# Design review: a minibinder for a SocA-like Panacea domain protein

The target is an antitoxin SocA-like Panacea domain-containing protein: MTYSALEVARYIIHHEAQQGRTVSNLRLQKLLYFVQAQFAVNATNGQPCFKDRMEAWDFGPVVPVVYREYKYYGSAVIPYDNCAQASISTRDRALIDAMLDYCAKYSTTALVRITHAQAPWKDAYRNGFNNEITPEAIRLYFGRS

The starting design is a 67-residue minibinder: MLSPEERARMIERVSRHLTPDEARKFLRLVERYKDDEGFMRAMADGPNEGKVIEAVLDFIADDDAEQ

The two are predicted to dock like this:
């Protein structure tokens, strides 16, 4: 099943809050990238978690529609308002949860530096051009071609 | 690698927007990751100053940027 990136973002914020973890907008963008990678490897036929455009920005992958939704908070923690809704299937939530729990071992700085070393970001990155990181690029790097 | 001159310009550009405490944490971040050219280059050459400052504030809020 493919979801909107905004749905996935709200779920990520919800999951992290339930685990006692805080999420900034920058961290949320890195988590969206790794969730997308998780689906490339572990979802049926490598179906992406979301199809919203992802771009290579200076500090790693960004989903601009989600970035704009939360830009009001700047670098601050995004508040969790306990209005989460669970449109994401139980199977897909398990994939997301596993990736989020793995990423919890890494600081936001570490996640950014990891993305800088990976082909999907490196191949797309140009200063000021915000080139697309395609689902195919993620799939080729992390999963089956 | 950032030249010493490039690093100095980056430090000055970013630090103008920081409190003294934030600037100290930023200098520790720079020293810790000075050999990571891509990471340093993003801070030095990022064309959107506002996004650079927002990222730096996020990084220094971690107390320690990388363990």

The site combines target loop residues, including W57, D58 and F59, with helical residues such as L26, Y67, T109, V112 and R113. The binder meets it mainly through helices 3 and 4. Both chains have a D58 and an F59, so these are labelled by chain.

All structures and binding outcomes here are computed rather than measured. Each mutant carries one binder mutation and is compared with the reference, the best design up to that point.

## 1. F59N

Within the binder, the F59N change greatly decreases predicted affinity for the target. Binder F59, on helix 4, nestles among target L26, F59, T109 and V112, whereas the mutant cannot be placed on the target with confidence. A small polar amide is probably a poor substitute for a ring in this largely nonpolar patch. The starting design remains the reference.

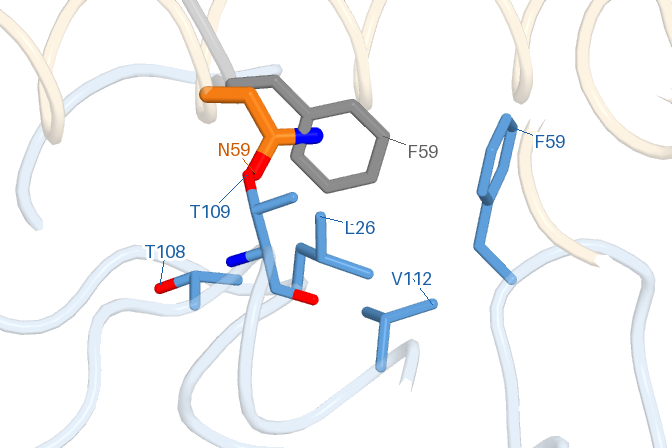
F59N beside target L26, F59, T109 and V112, with the old side chain gray, the new one orange and the target residues blue. Throughout, dashed lines are the polar contacts of just the one model drawn; the discussion ignores those that don't recur across predictions.

## 2. F39L

The F39L variant is a keeper, predicted to bind the target better. On helix 3, phenylalanine rests against target T109, V112 and R113. Leucine keeps R113 and exchanges the others for target F59, suggesting that a smaller, branched hydrophobic group fits this space more comfortably. This mutant becomes the reference.

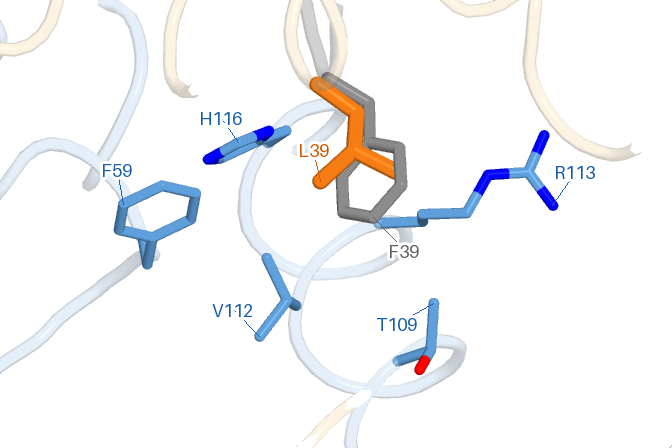
F39L with target F59, T109, V112 and R113.

## 3. D62Q

In this model, D62Q appears to leave the binder much worse at binding the target. In the reference, D62 on helix 4 lies against target S107 and T108 and hydrogen-bonds to the backbone of T108 and T109. The mutant has no reliable bound arrangement and is set aside. Aspartate suits the exposed backbone amides at the start of a helix, and the longer, neutral glutamine probably cannot take over that role.

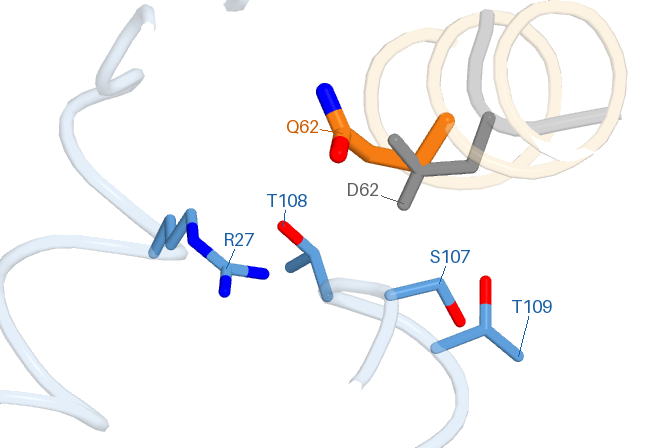
D62Q laid onto the reference pose, with target R27, S107, T108 and T109.

## 4. G38A

The G38A change increases the binder's predicted affinity. Glycine on helix 3 only grazes target H116, while alanine's methyl group settles against it. Alanine also favors helices more than glycine does, so both packing and helix stability may contribute. G38A is carried forward.

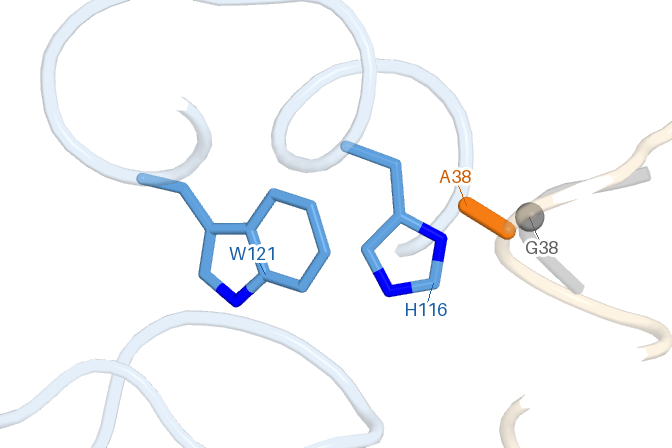
G38A with target H116 and W121.

## 5. D64E

The D64E variant shows no real gain or loss in predicted binding. Neither side chain at this helix 4 position keeps up a contact with the target, which may be why lengthening the acid matters so little. The reference keeps D64.

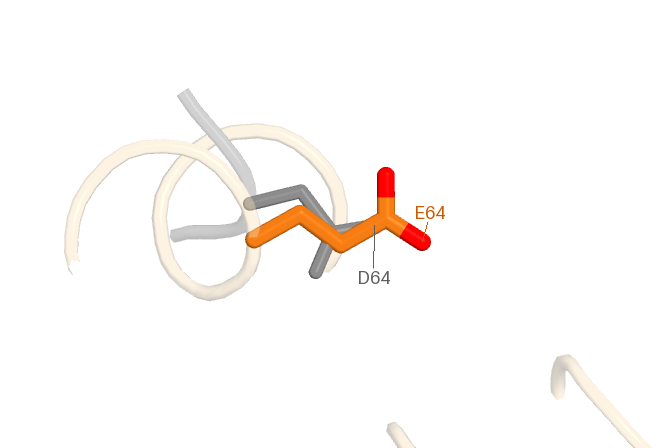
D64E, with no target residue near enough to draw.

## 6. F59A

As modelled, F59A leaves the binder far worse at binding the target. The mutation removes the ring that meets target L26, F59, T109 and V112, and no dependable placement emerges. Because alanine is nonpolar and suits a helix, this result and F59N together point to lost packing as a shared cause. Binder F59 stays.

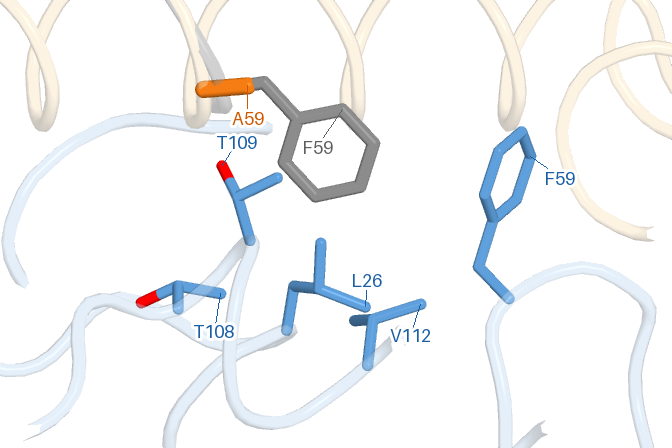
F59A laid onto the reference pose, with target L26, F59, T109 and V112.

## 7. E54D

Within the binder, the E54D change increases computed affinity for the target. Glutamate on helix 4 hydrogen-bonds to target Y67 and touches target G74; aspartate retains only the G74 contact. The contacts do not explain the gain, although a shorter side chain may lose less freedom on binding. E54D joins the reference.

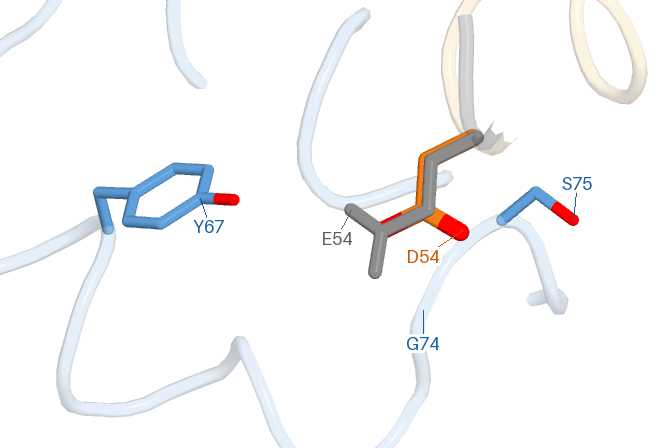
E54D with target Y67, G74 and S75.

## 8. K51Q

The K51Q variant is one to keep, with better predicted binding. Lysine on helix 4 lies along target W57 and Y67, whereas glutamine meets only W57. Elsewhere, binder D36 loses its packing against target R113. These losses do not account for an improvement, but removing the positive charge may help. The reference now carries Q51.

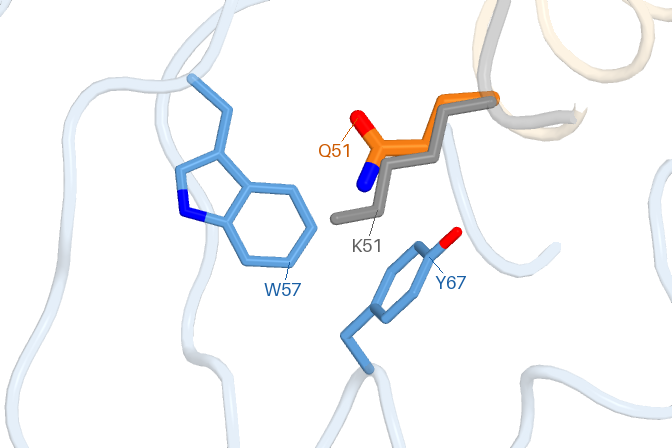
K51Q with target W57 and Y67.

## 9. Q51A

In this model, Q51A appears to leave the binder no better or worse at binding. Alanine gives up target W57 and merely brushes target F59 and Y67. Glutamine's contact therefore seems dispensable, or alanine's preference for helices offsets its loss. The reference keeps Q51.

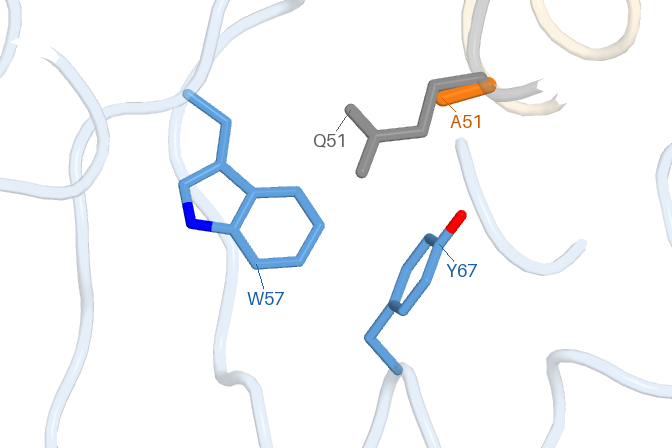
Q51A with target W57 and Y67.

## 10. A38N

The A38N change does not appreciably alter predicted affinity. Asparagine preserves the contact with target H116 and also reaches target W121. Any benefit may be cancelled by the cost of partly burying an amide, or by asparagine's weaker helix preference. Binder A38 is retained.

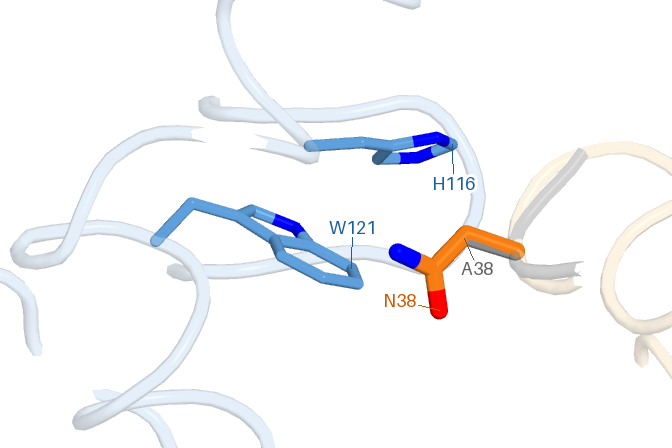
A38N with target H116 and W121.

## 11. A42H

The A42H variant is one to drop, as it is expected to bind far worse. Alanine on helix 3 sits against target D58 and F59. Histidine keeps both and adds packing and a hydrogen bond with target Y125, so the contacts alone do not explain the loss. Plausibly, the bulky polar ring crowds a place where the chains need to approach closely.

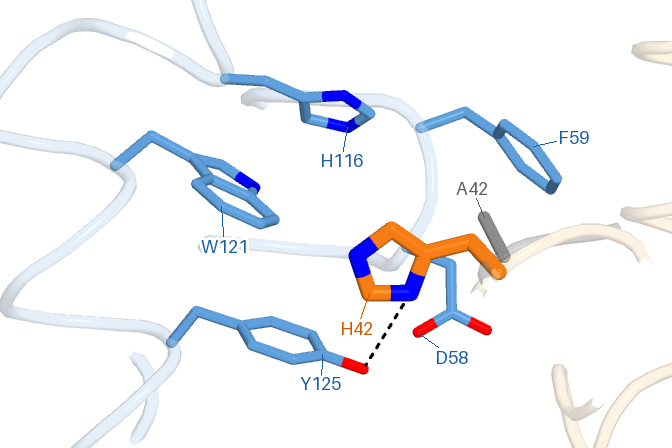
A42H with target D58, F59, H116, W121 and Y125.

## 12. G46S

In the prediction, G46S leaves the binder better at binding the target. This loop glycine scarcely reaches target D58, while serine rests against it and forms a hydrogen bond. A small hydroxyl is a natural partner for a carboxylate and probably supplies the gain, even as binder D58 loses a contact with target T108. G46S enters the reference.

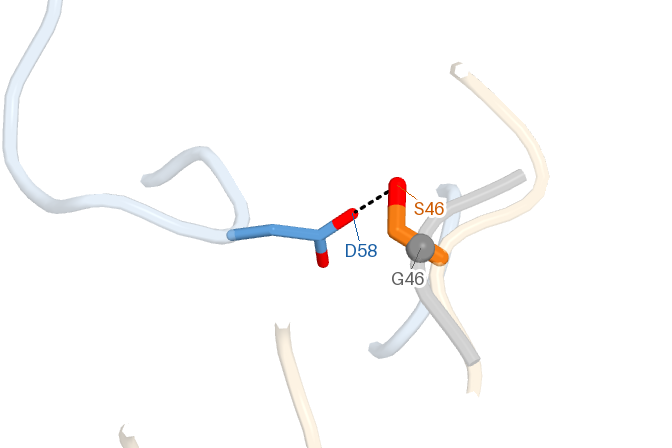
G46S with target D58.

## 13. Q51Y

Within the binder, the Q51Y change leaves computed affinity about the same. Tyrosine extends the contact from target W57 to target D58, F59 and Y67, and hydrogen-bonds to the backbone of target F59. Since alanine, glutamine and tyrosine fare alike, contact area seems to count for little here. Q51 stays in the reference.

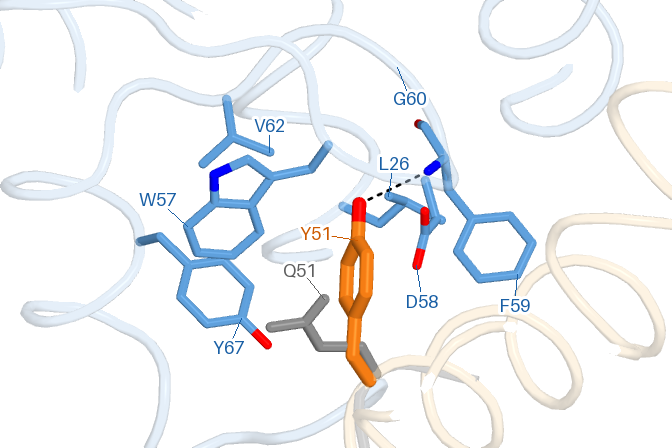
Q51Y with target W57, D58, F59 and Y67.

## 14. Q51G

The Q51G variant is dropped, with weaker predicted binding. Glycine loses target W57 and only skims target F59, while binder D58 regains target T108. Alanine also gives up W57 but pays no penalty, so the likelier cause is that glycine loosens helix 4.

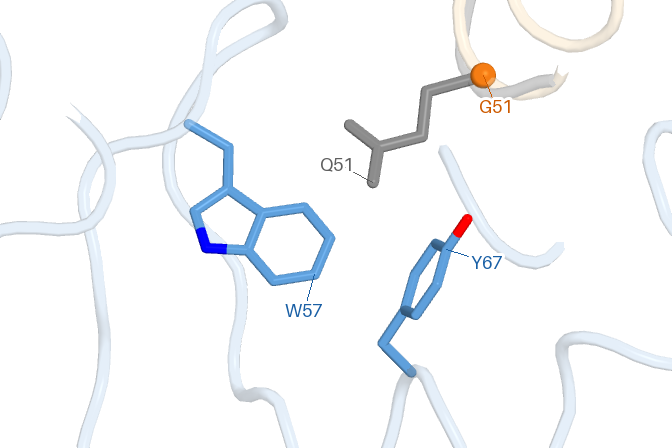
Q51G with target W57 and Y67.

## 15. F59Y

In this model, F59Y appears to make the binder far worse at binding. Tyrosine meets the same target residues as phenylalanine, namely L26, F59, T109 and V112, and binder D58 picks up target T108. Nothing in those contacts explains the drop, but the added hydroxyl may be cramped or buried without a partner. The reference keeps phenylalanine.

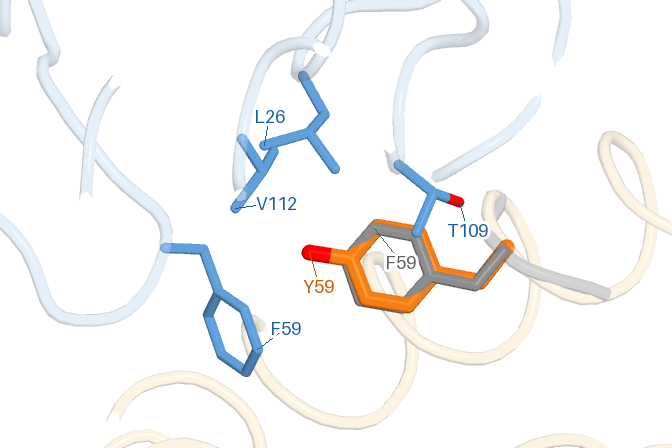
F59Y with target L26, F59, T109 and V112.

## 16. Y33H

The Y33H change decreases the binder's predicted affinity. Either ring on helix 2 lies against target T109 and R113. In the mutant, binder D36 also gains packing with target R113, and binder D58 and F59 with target T108, so the contacts leave the loss unexplained. The smaller, more polar histidine may cover the arginine less well. Binder Y33 stays.

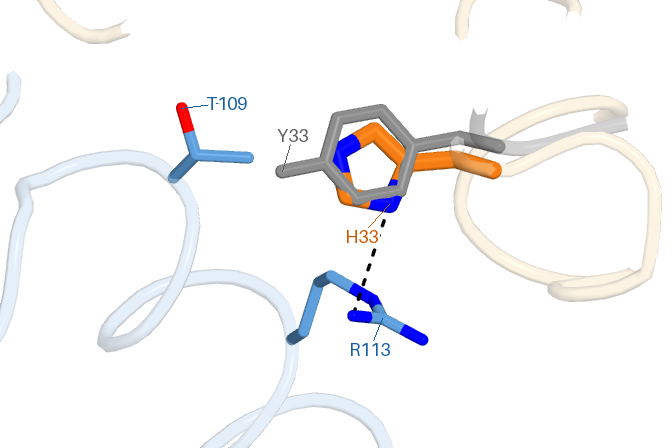
Y33H with target T109 and R113.

## The final design

The best design in the series is mutant 12, which combines G38A, F39L, G46S, K51Q and E54D. It is predicted to bind far better than the starting design, and its interface is modelled with confidence.

Its sequence is: MLSPEERARMIERVSRHLTPDEARKFLRLVERYKDDEALMRAMADSPNEGQVIDAVLDFIADDDAEQ

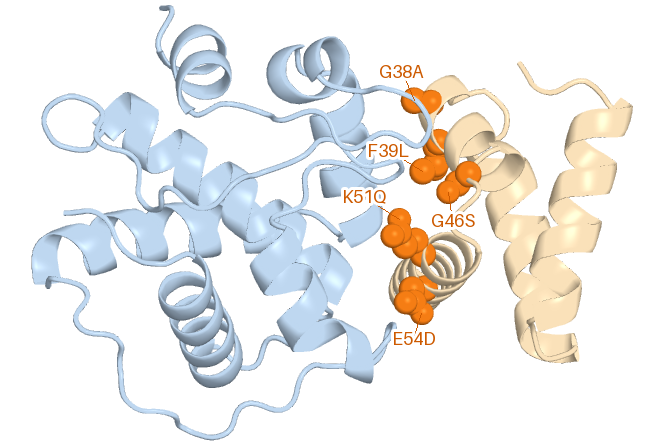
The whole final complex, with the target pale blue, the binder pale orange and the side chains that differ from the start as orange spheres.

## What this target wants from a binder

The predictions favor phenylalanine at binder position 59, seated among target L26, F59, T109 and V112, and aspartate at 62, facing the backbone of target T108 and T109. Asparagine, alanine or even tyrosine at 59 carries a large predicted cost, as does glutamine at 62.

Around target F59, they favor compact nonpolar side chains: leucine over phenylalanine at binder position 39, and alanine over histidine at 42. Binder M43, V52 and A55 complete this cluster but are untested, as are the salt bridge from binder D36 to target R113 and the hydrogen bond from binder D58 to target S24.

Elsewhere on the binder, they favor tyrosine over histidine at 33, aspartate over glutamate at 54, and serine at 46 to pair with target D58. Position 38 accepts alanine or asparagine, and 51 accepts glutamine, alanine or tyrosine. The predictions argue against lysine at 51 and glycine at 38, 46 or 51. Extra contacts alone are a poor reason to adopt a mutation, since A38N, A42H and Q51Y all touch more of the target without improving predicted binding.